Engineer: This site mixes exposed charges, hydrophobic side chains and strand backbone open to hydrogen bonding, and a binder has to satisfy them together. The target is a Halobacterial output domain-containing protein from Natrinema, possibly just one domain of it, and the binder is an antibody Fv.

The target sequence is: MIVRQIEGSDSPSQTVLRAVATETNTPVLELEPLYDTIDPEALNTLVTGNGAVRVAFDYQDFTVTVDAERVVLE

The starting heavy and light chains are: VH: EVQLVESGGGLVQPGGSLRLSCAASGFDIDPFGIHWVRQAPGKGLEWVAYIFPSLGSTSYADSVKGRFTISADTSKNTAYLQMNSLRAEDTAVYYCARANKLSFLTSDGLVAGFFTYWGQGTLVTVSS VL: DIQMTQSPSSLSASVGDRVTITCRASQSISNRLAWYQQKPGKAPKLLIYSASRLRSGVPSRFSGSRSGTDFTLTISSLQPEDFATYYCQQYNSLPATFGQGTKVEIK

This is the structural model for those sequences.
Amino acid sequence: MIVRQIEGSDSPSQTVLRAVATETNTPVLELEPLYDTIDPEALNTLVTGNGAVRVAFDYQDFTVTVDAERVVLE
Amino acid sequence: EVQLVESGGGLVQPGGSLRLSCAASGFDIDPFGIHWVRQAPGKGLEWVAYIFPSLGSTSYADSVKGRFTISADTSKNTAYLQMNSLRAEDTAVYYCARANKLSFLTSDGLVAGFFTYWGQGTLVTVSS
Amino acid sequence: DIQMTQSPSSLSASVGDRVTITCRASQSISNRLAWYQQKPGKAPKLLIYSASRLRSGVPSRFSGSRSGTDFTLTISSLQPEDFATYYCQQYNSLPATFGQGTKVEIK
Repeated sequence: MIVRQIEGSDSPSQTVLRAVATETNTPVLELEPLYDTIDPEALNTLVTGNGAVRVAFDYQDFTVTVDAERVVLE
Repeated sequence: EVQLVESGGGLVQPGGSLRLSCAASGFDIDPFGIHWVRQAPGKGLEWVAYIFPSLGSTSYADSVKGRFTISADTSKNTAYLQMNSLRAEDTAVYYCARANKLSFLTSDGLVAGFFTYWGQGTLVTVSS
Repeated sequence: DIQMTQSPSSLSASVGDRVTITCRASQSISNRLAWYQQKPGKAPKLLIYSASRLRSGVPSRFSGSRSGTDFTLTISSLQPEDFATYYCQQYNSLPATFGQGTKVEIK
């Protein structure tokens, strides 16, 4: 289980990409496009709204869970 | 490991009711959602219903609208399919499945996913 | 609703044969197509997603391709464990819809 805090200058989707790139030792540009799994703008909107929705999806052989504060890879 | 275990299948008369359960382990159903997909004997696959518990959103195939209700108890990590007014054509193996992502509404409709994890299924037989 | 037309409905093949199965979507679904393998009495097993990406652990003899709304699953050299029924599935939108299936039988 890998936990990455979402920094104030980064979006949740950027944090997903960086976390996966680090854990797979793979440049971001060589990853499967995140858009093919989930629209990054939709993801960011869902997790940063007043409703505070926790969202999970499968990406790059991880189960990814995202909320407003952090990204979890399992 | 991710597991989905269906239960509650059986033999029921037309017009009867049955409730299926889908117990999930190895992940939380709350941020993922759960689907039901069925397969009539010797036939193909048909999507039945979806729930995303975090928002309480549901969706149903036209063939089951008004008769089936999907629900979830996130404290038990379990989804349910309440099937009422059962018909012979509802006879099938019922699978619960986890898609690769949640479904949400866009201007083009409700986005879907592919099913990475499936239970082993539970048989529902509707006959006289 | 998006209809998936899969062909052939069945085929007979020998070990080592190249097998090709096709699906056509009734409208554009981009690359949002998955392929499943199903053996009798078992749940479907995901092989391919995004039209051409292999699920981790799936043998490299399986491949998928797209041309517009036409999608192809290819098994380059059929193995004994590949005799099964194969389904395509669009995941552009709910209701998720499946092709009718292709049963691959031993010749």

Analyst: All the structures and binding effects here are computed, not measured. Numbering runs sequentially along each chain. Residues marked heavy or light are the antibody's, and the others are the target's.

Engineer: The first variant combines heavy Pro31Ile and Phe52Arg. The CDR-H1 proline rests on target Arg54, Val55 and Ala56, with a backbone hydrogen bond to Ala56. The CDR-H2 phenylalanine only grazes Val53 and Arg54.

Analyst: The pair scores below the starting design. Heavy Arg52 bonds to the backbone of target Arg54, but heavy Ile31 loses the Val55 contact and the bond to Ala56. Proline may shape the loop for that pairing, though either edit could be responsible.

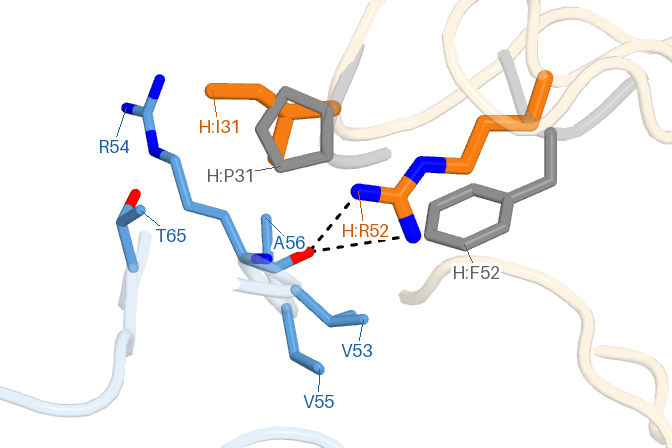
Heavy Pro31Ile and Phe52Arg beside target Val53 to Ala56 and Thr65, with old side chains gray, new ones orange and target residues blue. These views use one predicted model apiece and draw its polar contacts as dashes; only those that persist from model to model count as bonds in the text.

Engineer: What about heavy Arg98Pro with light Asn31Asp? The arginine forms a salt bridge with target Asp58, and the asparagine brushes Asp36.

Analyst: Together they are predicted to impair binding severely, and no reliable pose emerges. Losing the bridge, constraining the base of CDR-H3 and placing an acid near target Asp36 could all contribute.

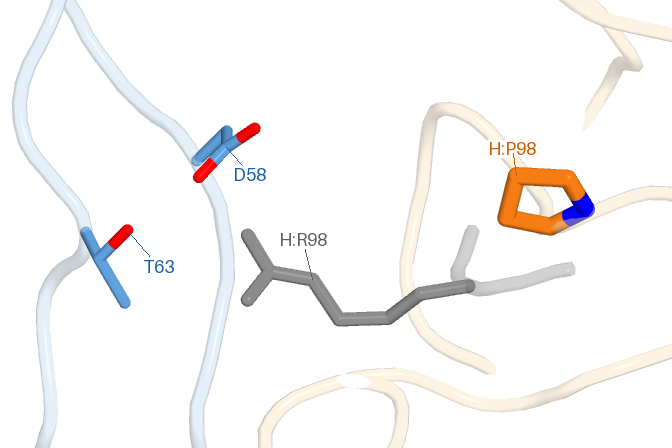
Heavy Arg98Pro with target Asp58 and Thr63.

Engineer: Take heavy Phe104Ile, in CDR-H3, where the ring lies against Ala42 in a target helix.

Analyst: It scores about level with the starting design, which remains the running best. The isoleucine makes only faint contact with target Ala42 and Leu46, so the ring appears to add little.

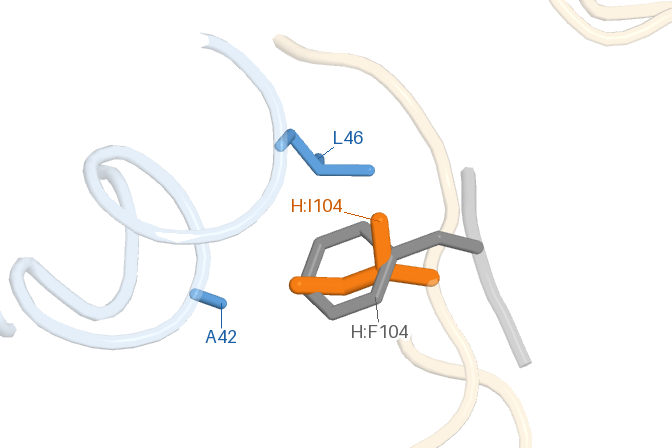
Heavy Phe104Ile with target Ala42 and Leu46.

Engineer: Heavy Phe32 lies across target Ala56, Phe57, Asp58 and Thr63. What does Phe32Tyr do?

Analyst: It is computed to be unfavorable. Tyrosine keeps that packing and adds hydrogen bonds to target Asp58 and the Phe57 backbone, so the contacts don't explain the loss. Perhaps the bonds fail to repay the cost of taking the hydroxyl out of water.

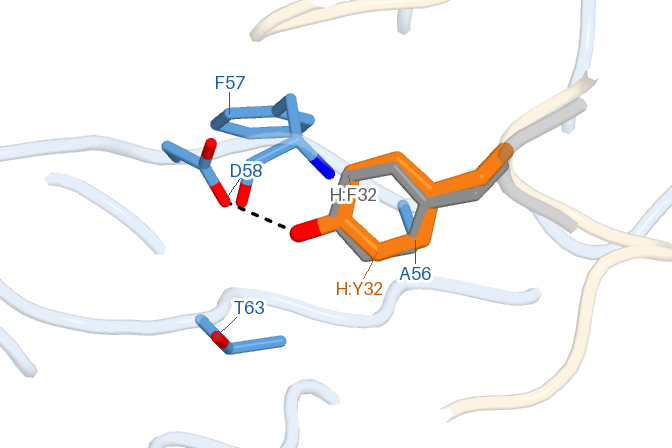
Heavy Phe32Tyr with target Ala56, Phe57, Asp58 and Thr63.

Engineer: And heavy Asp28Phe with Leu55Phe? The aspartate pairs with target Arg54, and the leucine leans on Val53.

Analyst: This variant scores below the running best. Heavy Phe55 still meets target Val53, while heavy Phe28 hardly reaches Arg54. The missing salt bridge is a plausible cause, but neither edit is isolated.

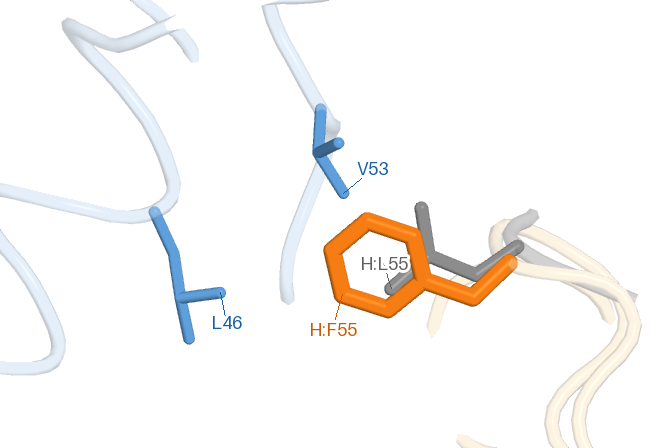
Heavy Leu55Phe with target Leu46 and Val53.

Engineer: Suppose heavy Phe104Ile, replacing the ring on target Ala42, comes with light Tyr49Arg. That framework tyrosine hydrogen-bonds to target Glu32.

Analyst: The combination is predicted to improve binding and becomes the running best. Light Arg49 forms a salt bridge with target Glu32, and heavy Ile104 now sits against Ile38, Ala42 and Leu46. Since the isoleucine alone is neutral, the charge pair probably drives the gain, although the edits may cooperate.

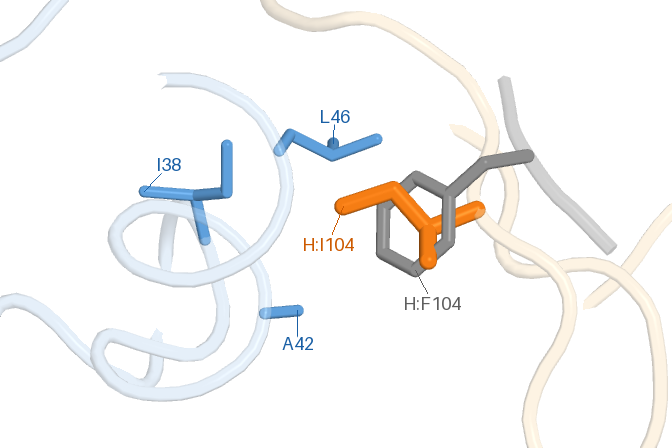
Heavy Phe104Ile with target Ile38, Ala42 and Leu46.

Engineer: On that design, consider heavy Phe32Ala and Ser54Ala. The ring covers target Ala56 to Asp58 and Thr63, and the serine bonds to the backbone of target Arg54.

Analyst: They are computed to be strongly unfavorable. Heavy Ala32 just skims target Ala56, and heavy Ala54 has no hydroxyl to offer. A new bond from heavy Arg98 to target Thr63 apparently cannot offset these losses, whose separate costs are unknown.

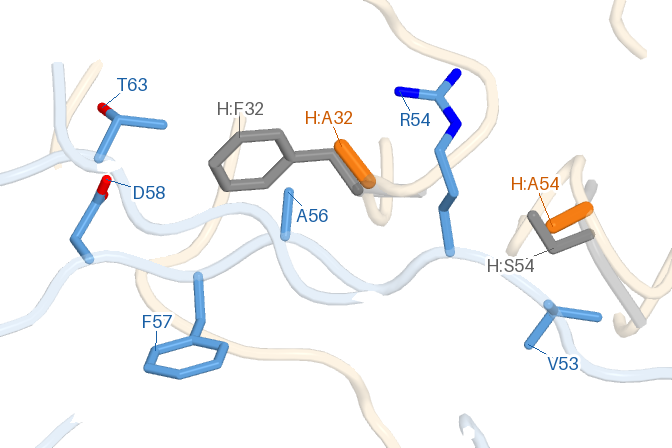
Heavy Phe32Ala and Ser54Ala with target Val53, Arg54, Ala56 to Asp58 and Thr63.

Engineer: How does heavy Leu55Ile fare, changing the side chain that rests on target Val53?

Analyst: It scores below the running best. Isoleucine scarcely touches the valine. It is the same size as leucine but branches nearer the backbone, which may suit this CDR-H2 position less well.

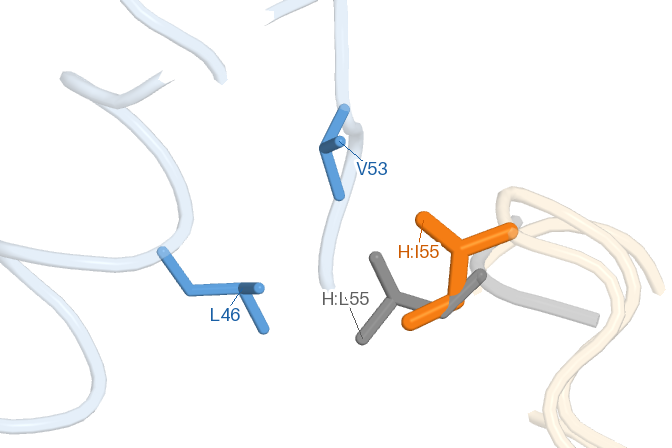
Heavy Leu55Ile with target Leu46 and Val53.

Engineer: Next come heavy Pro31Ser and Asn100Asp. The proline lies along target Arg54 to Ala56, bonding backbone to backbone with Ala56, and the asparagine bonds likewise with Asp58.

Analyst: The pair is predicted to impair binding greatly, leaving no trustworthy pose. Serine may loosen CDR-H1, and the new acid may repel target Asp58. Either could disturb the backbone pairing.

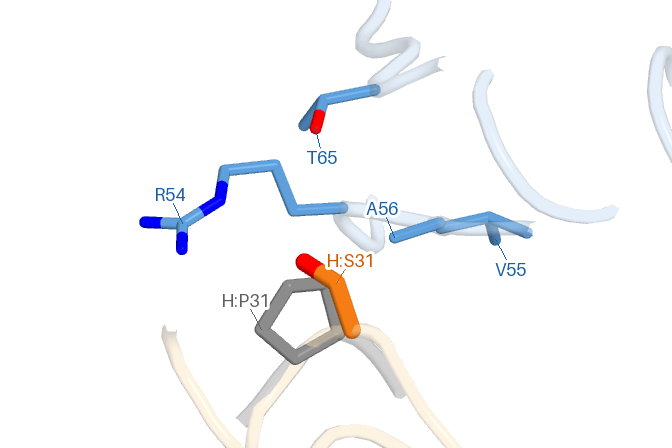
Heavy Pro31Ser, laid onto the earlier design's pose, with target Arg54, Val55, Ala56 and Thr65.

Engineer: What if heavy Leu55, the contact to target Val53, undergoes Leu55Pro?

Analyst: That scores far below the running best, and the antibody cannot be placed with confidence. Proline removes a backbone NH and restricts the loop's angles, so it may distort CDR-H2 as well as shorten the side chain.

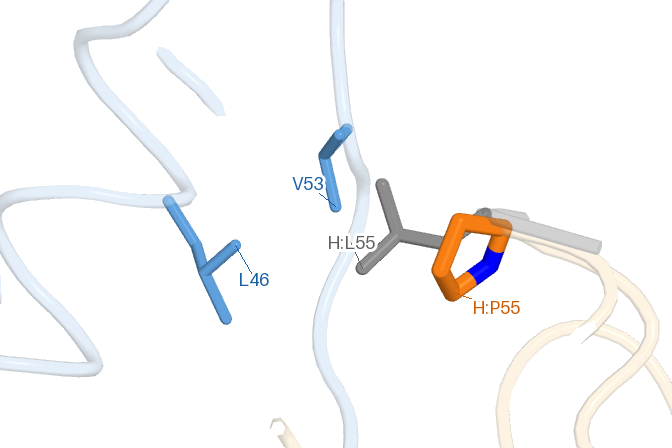
Heavy Leu55Pro with target Leu46 and Val53.

Engineer: In the running best, heavy Leu102 of CDR-H3 only brushes target Ile38, Leu46, Val55 and Ala56. What happens with Leu102Ile?

Analyst: It is computed to be favorable and is carried forward. The isoleucine settles against target Val55. Its branching seems to fit this hydrophobic patch between helix and strand better, although the same swap is unfavorable at heavy position 55.

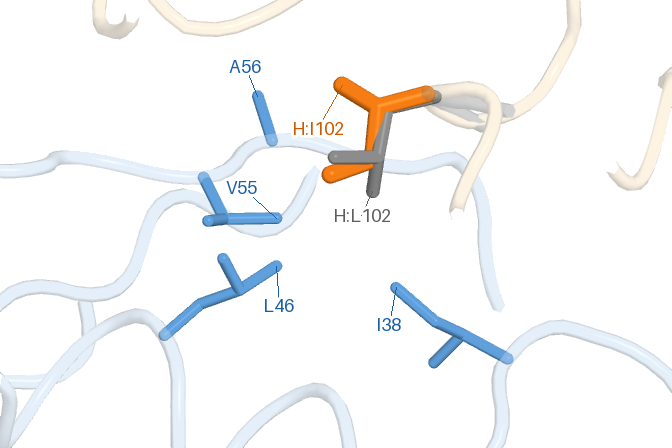
Heavy Leu102Ile with target Ile38, Leu46, Val55 and Ala56.

Engineer: Then there is heavy Arg98Asn, at the salt bridge to target Asp58.

Analyst: The edit is predicted to impair binding sharply, with no dependable pose. Asparagine is short and neutral, so it probably cannot stand in for the charge pair. Both variants lacking this arginine fare badly, and here it is the only edit.

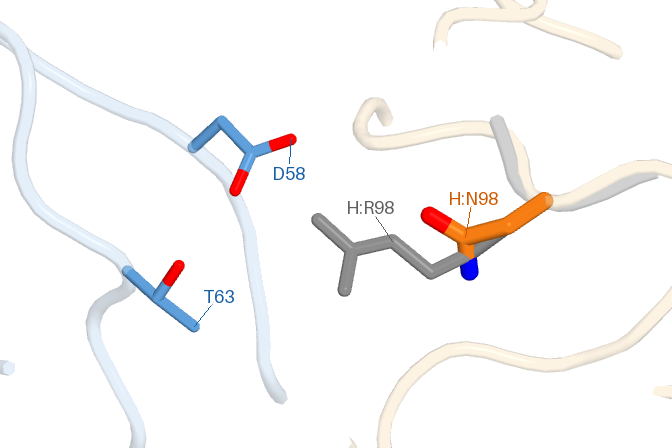
Heavy Arg98Asn, laid onto the earlier design's pose, with target Asp58 and Thr63.

Engineer: How about heavy Phe52Asp with Asn100Tyr? The phenylalanine now rests on target Val53, and the asparagine has its backbone bond to Asp58.

Analyst: This variant scores far below the running best and yields no convincing pose. An acid is a poor partner for valine, and tyrosine could crowd the backbone pairing. The two effects cannot be separated.

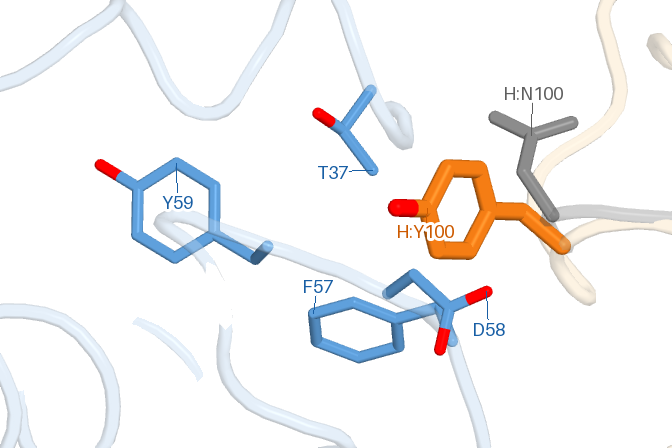
Heavy Asn100Tyr, laid onto the earlier design's pose, with target Thr37, Phe57, Asp58 and Tyr59.

Engineer: Heavy Lys101 sits against target Thr37 and hydrogen-bonds to its backbone. What follows from Lys101Thr?

Analyst: It is predicted to improve binding, giving a new running best. Threonine keeps both interactions. Elsewhere, heavy Ile102 gains target Ile38 and heavy Pro31 gains Thr65, while heavy Leu55 leaves Val53. A shorter, less flexible side chain may let the loops settle more snugly.

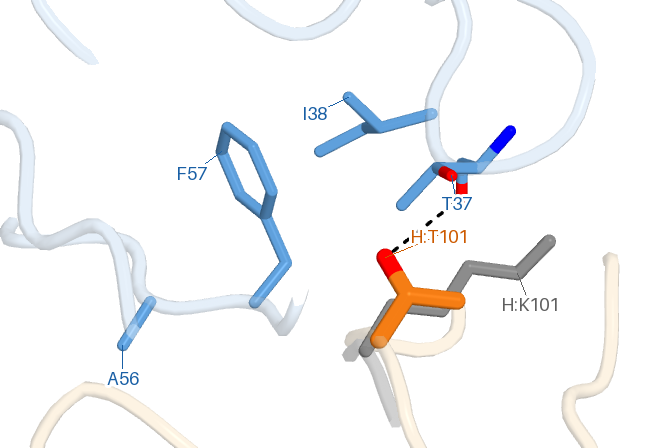
Heavy Lys101Thr with target Thr37, Ile38, Ala56 and Phe57.

Engineer: And light Arg53Lys, in CDR-L2? The arginine lies against target Glu32 and forms a salt bridge with it.

Analyst: Predicted binding is essentially unchanged, so the running best keeps arginine. Lysine preserves both contacts, suggesting that either long, positive side chain serves.

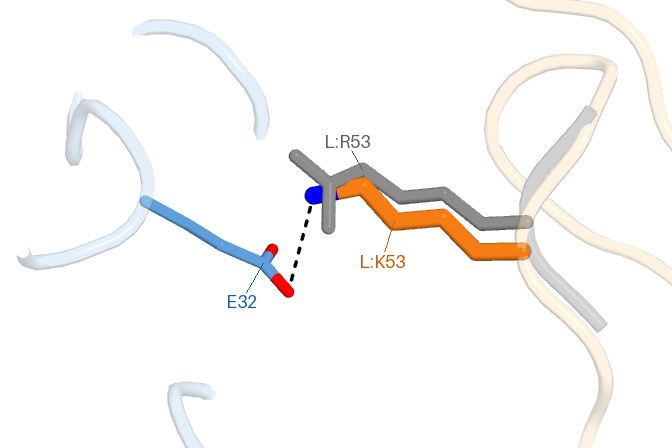
Light Arg53Lys with target Glu32.

Engineer: Which design comes out best overall?

Analyst: The one carrying heavy Lys101Thr, Leu102Ile and Phe104Ile with light Tyr49Arg. It scores far above the start, and its predicted interface is confident.

Its sequences are: VH: EVQLVESGGGLVQPGGSLRLSCAASGFDIDPFGIHWVRQAPGKGLEWVAYIFPSLGSTSYADSVKGRFTISADTSKNTAYLQMNSLRAEDTAVYYCARANTISILTSDGLVAGFFTYWGQGTLVTVSS VL: DIQMTQSPSSLSASVGDRVTITCRASQSISNRLAWYQQKPGKAPKLLIRSASRLRSGVPSRFSGSRSGTDFTLTISSLQPEDFATYYCQQYNSLPATFGQGTKVEIK

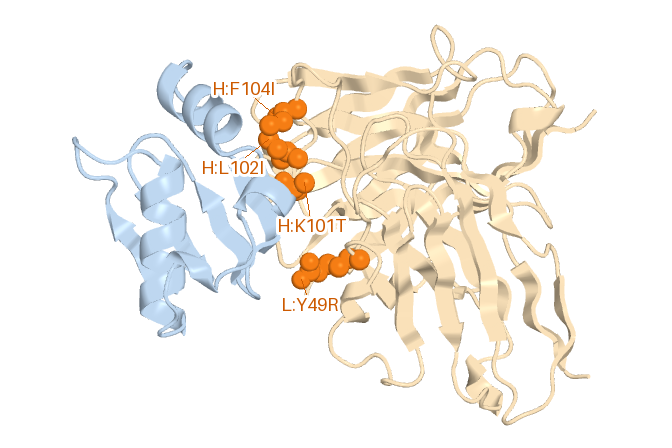
The whole final complex, with the target pale blue, the binder pale orange and side chains that differ from the start as orange spheres.

Engineer: So what does this target want from a binder?

Analyst: The predictions favor matched charges around a closely fitted hydrophobic patch. Target Asp58 calls for heavy Arg98, and Glu32 suits light Arg49 together with arginine or lysine at light 53. Target Arg54 pairs with heavy Asp28 and Asp30, although neither is tested alone.

Along the target strand, the favored design keeps backbone bonds from heavy Pro31 and Asn100, the hydrogen bond from heavy Ser54, and the plain ring of heavy Phe32. In CDR-H3, compact branched side chains do well: heavy Thr101 at target Thr37, heavy Ile102 on Ile38 and Val55, and heavy Ile104 on Leu46, where phenylalanine scores similarly in the starting design.

The predictions argue against removing heavy Arg98, adding a hydroxyl to heavy Phe32, or replacing heavy Leu55 with isoleucine or proline, even though that leucine ends up off Val53. Paired edits also caution against acids beside the target's acidic or hydrophobic residues. Extra hydrogen bonds are no guarantee of better predicted binding here.